# Fitting a nanobody to the antitoxin HicB

This site on the bacterial antitoxin HicB posed a problem of mixed chemistry. Acidic side chains lay among hydrophobic groups and exposed backbone, and a binder covering such a surface has to replace the hydrogen bonds that polar atoms otherwise make with water.

Target sequence: MSCKGYHAKVEYDDDAKVFHGRVLGINDVINFEGDCVEELLQAFKDSITDYLAFCKERGEEPEKPFSGKFEVRISPELHEQLYERAAEEGISINKLVNKVLREELA

Starting nanobody: EVQLVESGGGLVQPGGSLRLSCAASGFYFRFAIMSWVRQAPGKGLEWIGRINQSGRTKYNPSLKSLVTISRDNSKNTLYLQMNSLRAEDTATYYCARVYFSSTDYDYWGQGTTVTVSS

Here is the predicted structure of the unmutated complex.
Amino acid sequence: MSCKGYHAKVEYDDDAKVFHGRVLGINDVINFEGDCVEELLQAFKDSITDYLAFCKERGEEPEKPFSGKFEVRISPELHEQLYERAAEEGISINKLVNKVLREELA
Amino acid sequence: EVQLVESGGGLVQPGGSLRLSCAASGFYFRFAIMSWVRQAPGKGLEWIGRINQSGRTKYNPSLKSLVTISRDNSKNTLYLQMNSLRAEDTATYYCARVYFSSTDYDYWGQGTTVTVSS
């Protein structure tokens, strides 16, 4: 589902007995829910509208989906291995991570 | 940096009540759905309930009569009110930020321990 350029994934939450939605492709968290499709769609639209208004009120730019920037946490051992491999290949850690992810997700 | 810090745990007598707090920072709390979970000694994790961005709650049916979840978005704080506590409610209680479902979390607090005993 989409609204104003934002996309959401929907799953049924069997523990809570609701449809659960999460906006994809941004680091900010925007979750919503509904007991039926109509409520879920309205909750999605309301959440996006509120997010945009909240960002404007605070003078902050709303995050655009799929910026290509995100933070991960990895073990110190894996972090060291990334540095060593990047140095061996003569490339940045950023380029190495992109290479590995592209290969694995292909 | 996302941080979730629980407080309010301690020793309480059977039949007593306790209110736990979870202070959130590093994200726009008001747009997140939050859960409380607990882990009794030697047991697995047990979902207590969740609260959505508008304050609507859903609970584990086995705990529904004993707990109330609320939030204060102006203070970035999540609450768990527990009543009529029993020895089996002894556990470490965690707040967590929901990723996709009530049992799928991307950030957890360190937990606060509640002990119910005479």

All structures and binding changes here were computed, not measured. Residues are numbered sequentially along each chain, without an antibody numbering scheme.

Of the nanobody's three binding loops, CDR1 lay against the target's Ile30, Tyr51 and Phe54, CDR2 faced its Glu33 and Asp35, and CDR3 reached its Asp13, His20 and Arg22. Each variant was built on and compared with the working design, initially the starting nanobody. Swaps were kept only when predicted binding improved.

## N52D/Y99W

N52D/Y99W did essentially nothing to predicted binding. In CDR2, Asn52 had hydrogen-bonded to the target's Glu33, whereas Asp52 set a negative charge beside it. In CDR3, Trp99 rested against the target's Arg22 as tyrosine had.

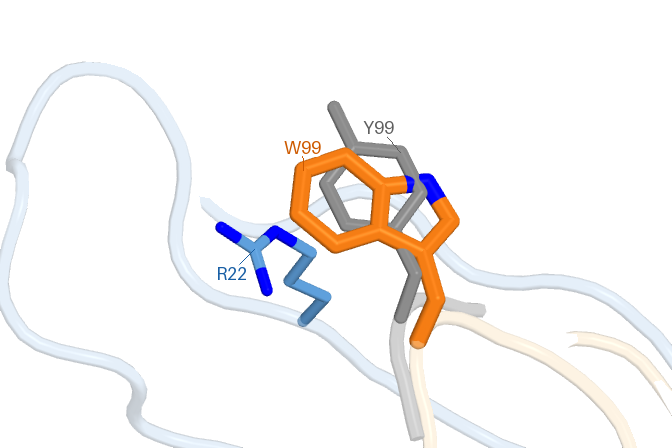
Y99W beside the target's Arg22, with the old side chain gray, the new one orange and the target blue. The close-ups each come from a single predicted structure, whose polar contacts are dashed; a bond that most other predictions lack is treated as absent in the text.

## A32G/I33L

For A32G/I33L, modelled binding was steady. In CDR1, Gly32 only grazed the target, like the alanine before it. Leu33 stayed against the target's Asn31 but exchanged its Phe32 for Glu33 as a neighbor.

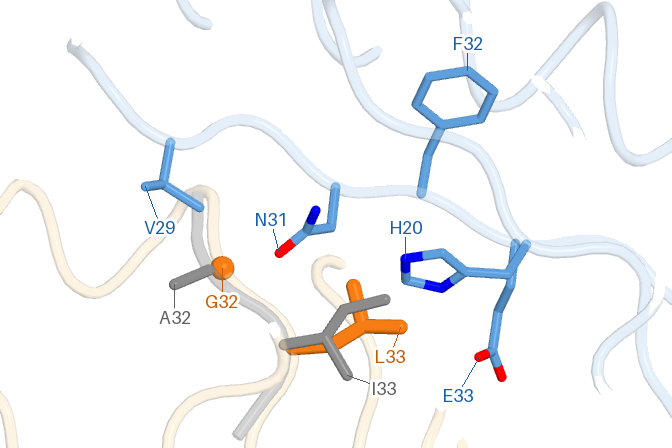
A32G and I33L near the target's Val29, Asn31, Phe32 and Glu33.

## N52K

According to the prediction, N52K made the binder worse at holding the target. Lysine might seem a natural partner for the target's Glu33, to which Asn52 had hydrogen-bonded. However, the complex could not be modelled reliably, leaving no contacts to explain the loss.

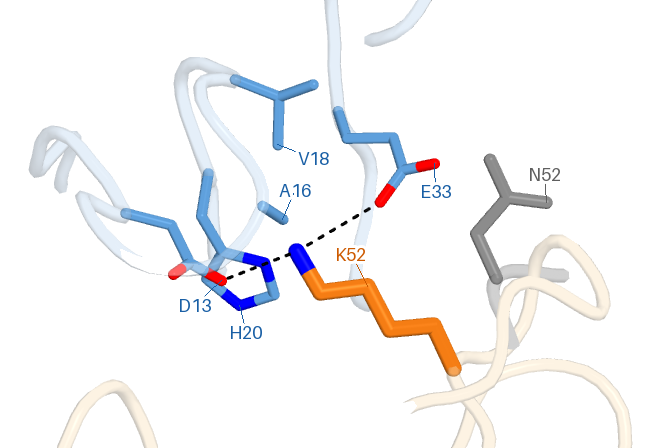
N52K near the target's Asp13, His20 and Glu33.

## Y28F/S102D

Y28F/S102D was a probable impairment in the model. Phe28 kept this CDR1 ring against the target's Asp28, Tyr51 and Phe54 but lost the hydrogen bond to its Glu60. In CDR3, Asp102 replaced serine's hydrogen bonds to the target's Asp13 with a like charge. Either swap could have been responsible.

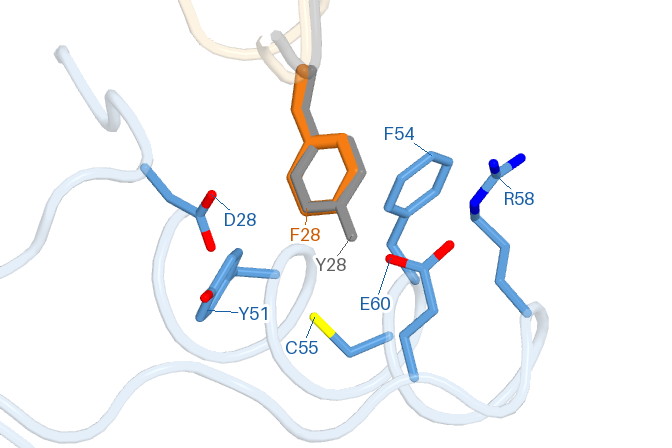
Y28F among the target's Asp28, Tyr51, Phe54 and Glu60.

## F31V/F100V

F31V/F100V reduced predicted binding. Phe31 in CDR1 had nestled among the target's Ile30, Asp50, Tyr51 and Phe54, while Phe100 in CDR3 had met its Lys9 and Arg22. Valine may have been too short at either place, but no dependable structure emerged to show it.

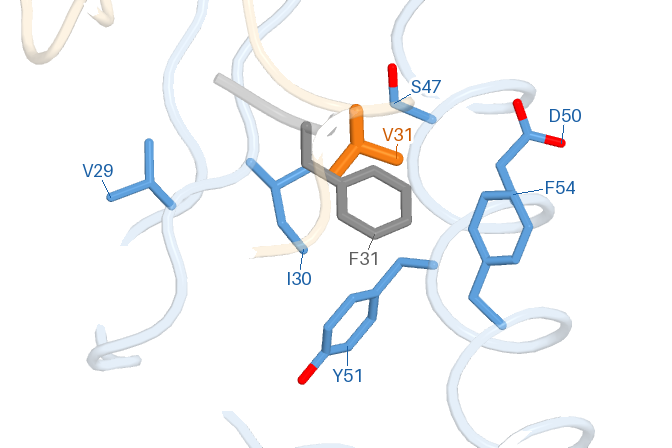
F31V among the target's Ile30, Asp50, Tyr51 and Phe54.

## Y28H/Y99W

For Y28H/Y99W, computed binding held level. The binder's His28 gave up the target's Tyr51 and Glu60 but hydrogen-bonded to its Asp28. Trp99 stayed against the target's Arg22, with a backbone hydrogen bond to its His20. Gains and losses may have balanced.

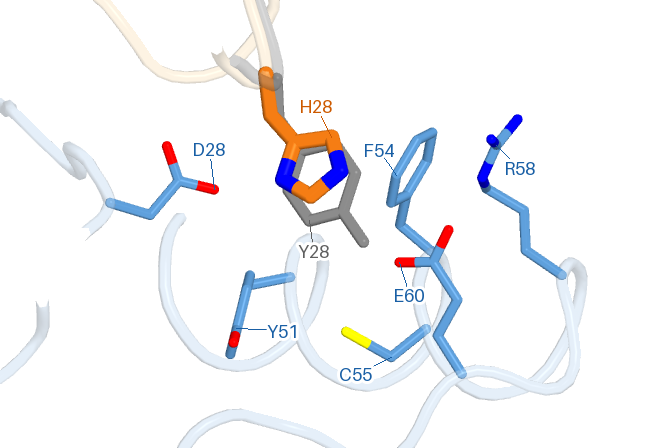
Y28H beside the target's Asp28, Tyr51, Phe54 and Glu60.

## A32R/D106L

A32R/D106L left the binder with a poorer predicted hold. Ala32 in CDR1 had only brushed the target's Val29, and Asp106 in CDR3 its Arg22. Arginine may have been too bulky, though the paired swaps and an uncertain structure left the cause open.

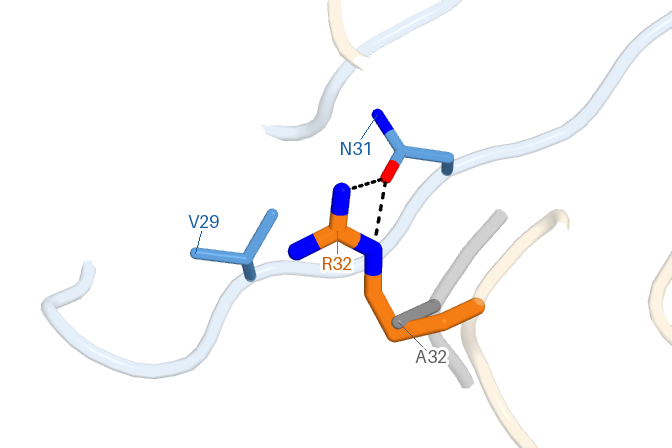
A32R near the target's Val29 and Asn31.

## A32S/Y99R

A32S/Y99R was modelled as a probable wash. The binder's Ser32 lost alanine's faint contact with the target, and Arg99 put a positive charge near the target's Arg22, where tyrosine had rested. That seemingly awkward pairing brought no clear net penalty.

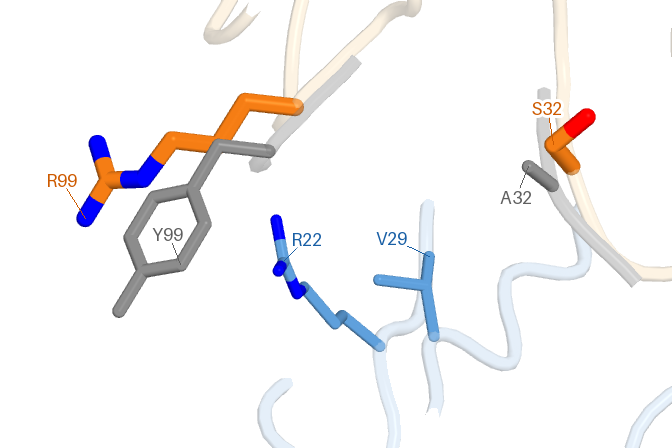
A32S and Y99R with the target's Val29 and Arg22.

## F31W/Y99H

F31W/Y99H weakened predicted binding, and the nanobody could not be placed with confidence. Tryptophan may have overfilled Phe31's space beside the target's Tyr51 and Phe54, but replacing the binder's Tyr99 next to the target's Arg22 could also have mattered.

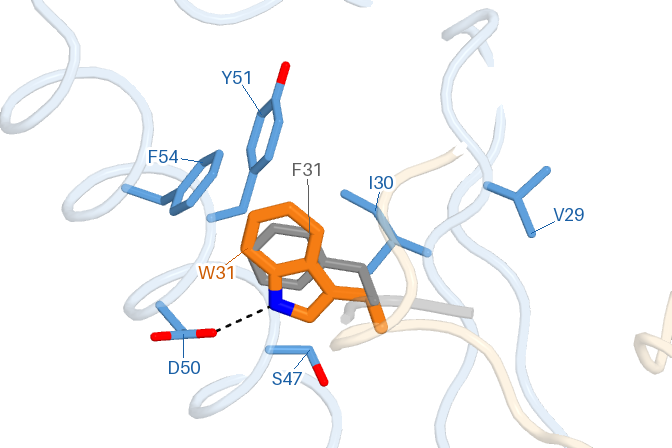
F31W among the target's Ile30, Asp50, Tyr51 and Phe54.

## I33L

For I33L alone, expected binding was about the same. The CDR1 leucine again kept the target's Asn31 and moved from its Phe32 to Glu33. This position apparently tolerated different branching in a hydrophobic side chain of equal size.

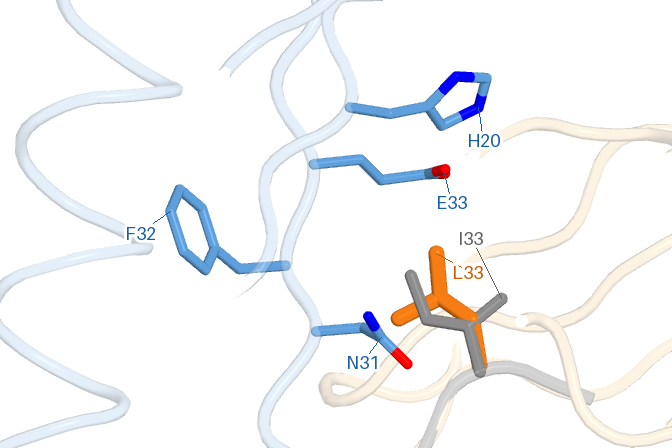
I33L beside the target's Asn31, Phe32 and Glu33.

## R56K/F100L

According to the prediction, R56K/F100L made the binder better at holding the target. In CDR2, Lys56 lost arginine's salt bridge to the target's Asp35. In CDR3, Leu100 lay against the target's Lys9, Glu11 and His20, where phenylalanine had met Lys9 and Arg22. Leucine may have fitted this strand surface better, although the swaps were not separated here. Both entered the working design.

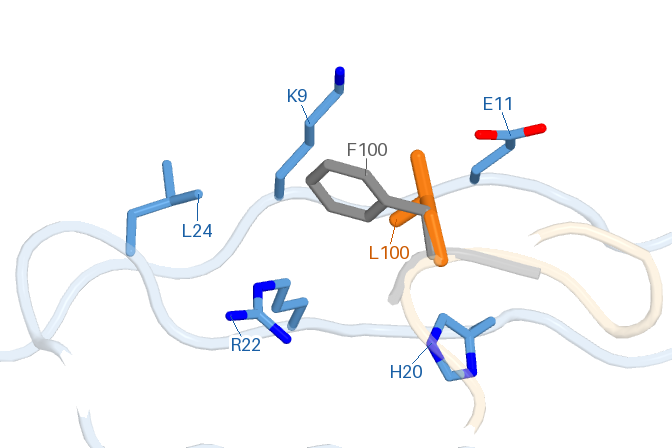
F100L with the target's Lys9, Glu11, His20 and Arg22.

## Y28H/Y99E

Y28H/Y99E was computed to be a likely setback. The binder's His28 hydrogen-bonded to the target's Asp28 and Glu60 but left its Tyr51. Glu99 stayed against the target's Arg22, and its backbone hydrogen bond moved there from His20. These plausible contacts did not readily explain the decline.

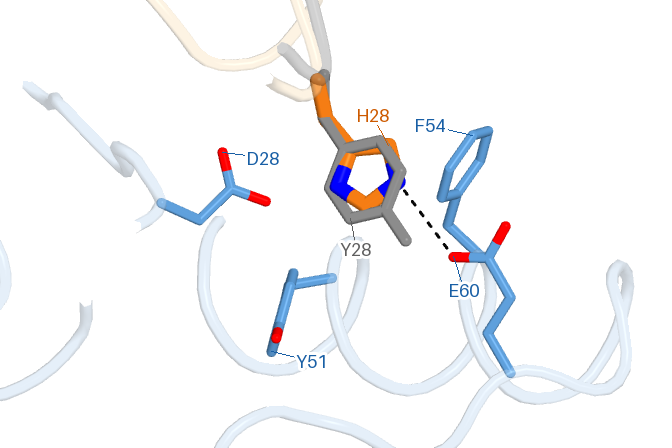
Y28H among the target's Asp28, Tyr51, Phe54 and Glu60.

## A32V

A32V improved predicted binding. Where alanine had scarcely reached the target's Val29, the larger CDR1 valine settled against it, probably burying more hydrophobic surface. Elsewhere, the binder's Lys56 and Asp106 gained salt bridges to the target's Asp35 and Arg22, and a backbone hydrogen bond to the target's Asn31 passed from the binder's Val98 to Ile33. The swap was kept.

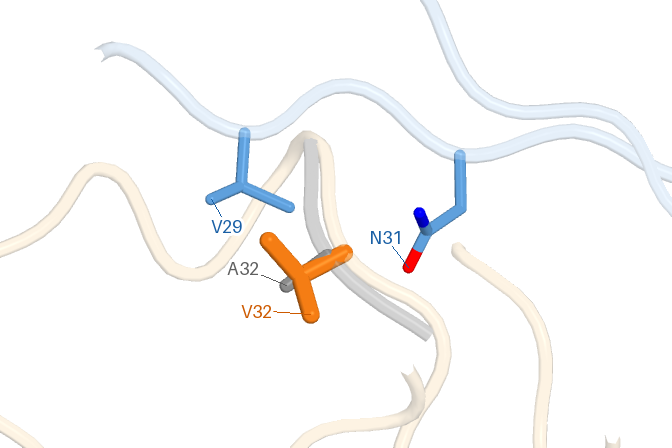
A32V beside the target's Val29 and Asn31.

## S102D

For S102D, modelled binding was far lower. The CDR3 serine had hydrogen-bonded to the target's Asp13 through both backbone and side chain. Aspartate lost those bonds and brought two negative charges together, a likely reason for the large drop.

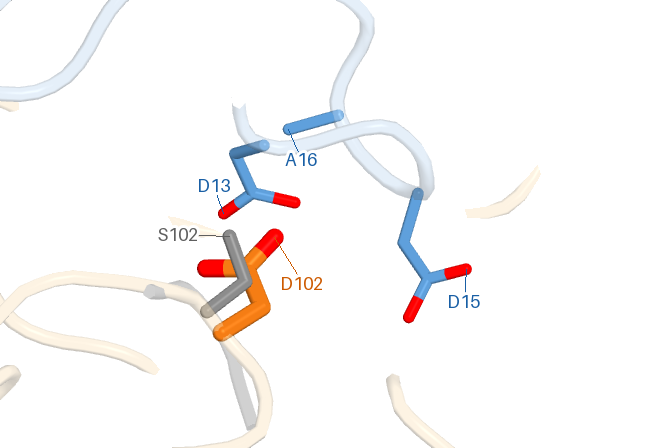
S102D near the target's Asp13, Asp15 and Ala16.

## V98T/T103V

V98T/T103V loosened the binder's predicted hold. In CDR3, Thr98 made closer contact with the target's His20 than valine had, while Val103 lost threonine's hydrogen bond to the target's Asp15. The missing hydroxyl may have mattered, but neither swap was tried alone.

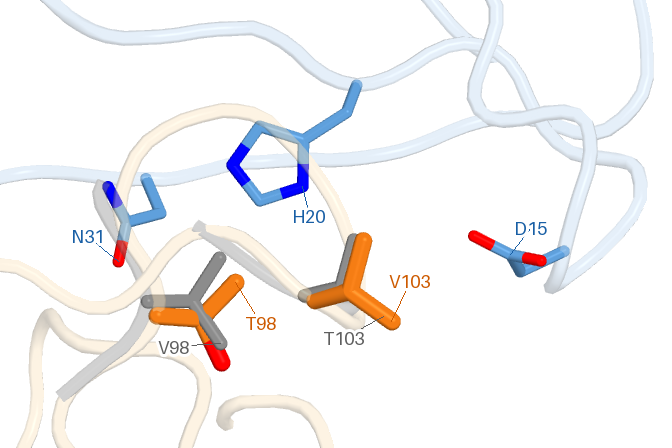
V98T and T103V with the target's Asp15, His20 and Asn31.

## Y28F

Y28F on its own was a probable wash in the prediction. The CDR1 ring stayed against the target's Asp28 and Phe54, and the hydrogen bond to its Glu60 seemed dispensable. This pointed to Asp102 as the burden in the earlier Y28F/S102D variant.

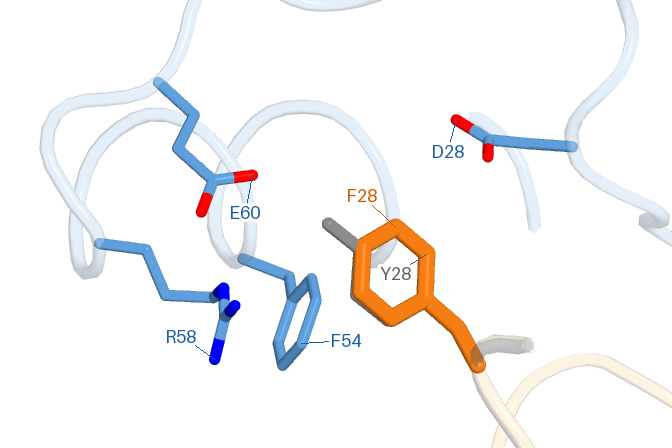
Y28F beside the target's Asp28, Phe54, Arg58 and Glu60.

## N52D/Y99W

N52D/Y99W, applied to the current working design, strengthened predicted binding. Asp52 gave up asparagine's contact with the target's Glu33, which gained contacts with the binder's Arg50 and Ser102. Trp99 lay against the target's Val29, whereas tyrosine had met its Arg22. The same pair had been neutral in the starting nanobody, so the intervening swaps probably changed how the loops could settle. Both swaps were carried forward.

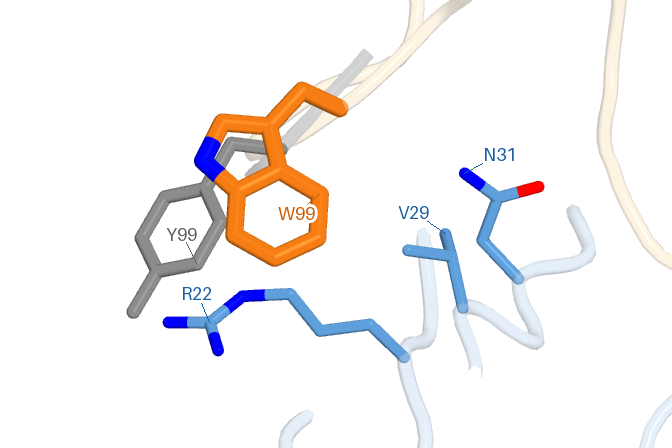
Y99W near the target's Arg22, Val29 and Asn31.

## L100F

For L100F, computed binding was much lower. The restored CDR3 phenylalanine touched the target's Arg22 just as leucine now did, but the binder's Arg50 and Ser102 lost their newly gained contacts with the target's Glu33. The damage may therefore have been indirect.

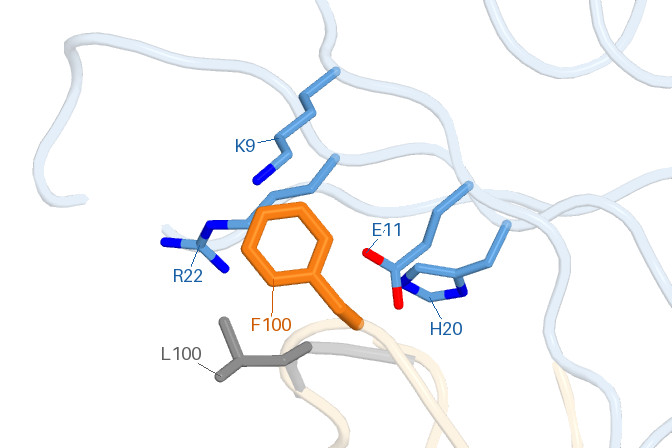
L100F with the target's Lys9, Glu11, His20 and Arg22.

## L100Y

According to the prediction, L100Y made the binder no better or worse at holding the target. Tyr100 kept the contact with the target's Arg22 and added backbone hydrogen bonds to its His20 and Arg22. An aromatic ring alone thus could not explain the phenylalanine result. Leu100 stayed.

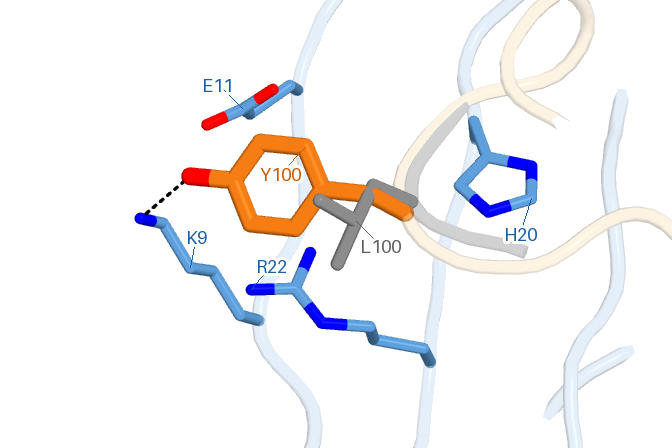
L100Y with the target's Lys9, Glu11, His20 and Arg22.

## A32V/N52D/R56K/Y99W/F100L

The best design overall carried these five swaps. Its predicted binding was far better than that of the starting nanobody, with moderate confidence in the modelled interface.

Final nanobody: EVQLVESGGGLVQPGGSLRLSCAASGFYFRFVIMSWVRQAPGKGLEWIGRIDQSGKTKYNPSLKSLVTISRDNSKNTLYLQMNSLRAEDTATYYCARVWLSSTDYDYWGQGTTVTVSS

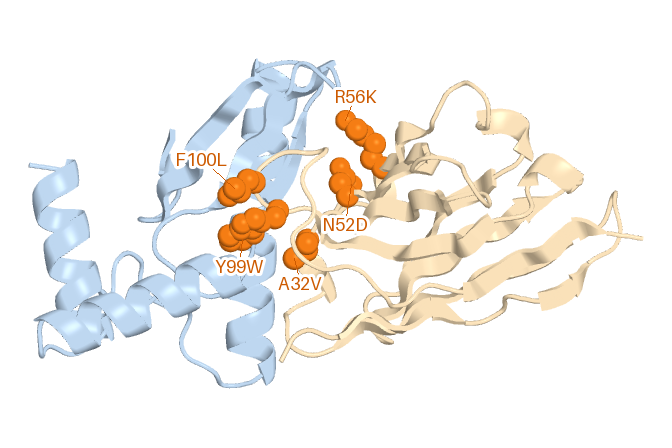
The final complex, with the target pale blue, the binder pale orange and the changed side chains as orange spheres.

## What HicB wants from a binder

In CDR1, the predictions favored hydrophobic side chains of fitting size. Position 28 accepted tyrosine or phenylalanine against the target's Phe54, and Phe31 sat among the target's Ile30, Tyr51 and Phe54. Val32 covered the target's Val29, while isoleucine or leucine served at position 33.

CDR2 met acid with base. In the final model, its Arg50, Lys56 and Lys58 formed salt bridges with the target's Glu33, Glu39 and Asp35, respectively. Charge matching had limits, however: lysine at binder position 52 was unfavorable, while Asp52 paired with Trp99 helped once the other swaps were present.

In CDR3, the predictions favored leucine or tyrosine at position 100 and small hydroxyl-bearing residues at 101 to 103, all hydrogen-bonded to the target's Asp13. The clearest things to avoid were aspartate at binder position 102 and phenylalanine at 100. Shrinking or enlarging the binder's Phe31, placing arginine at 32 and removing the hydroxyl at 103 also looked risky, though each was tried only alongside another swap.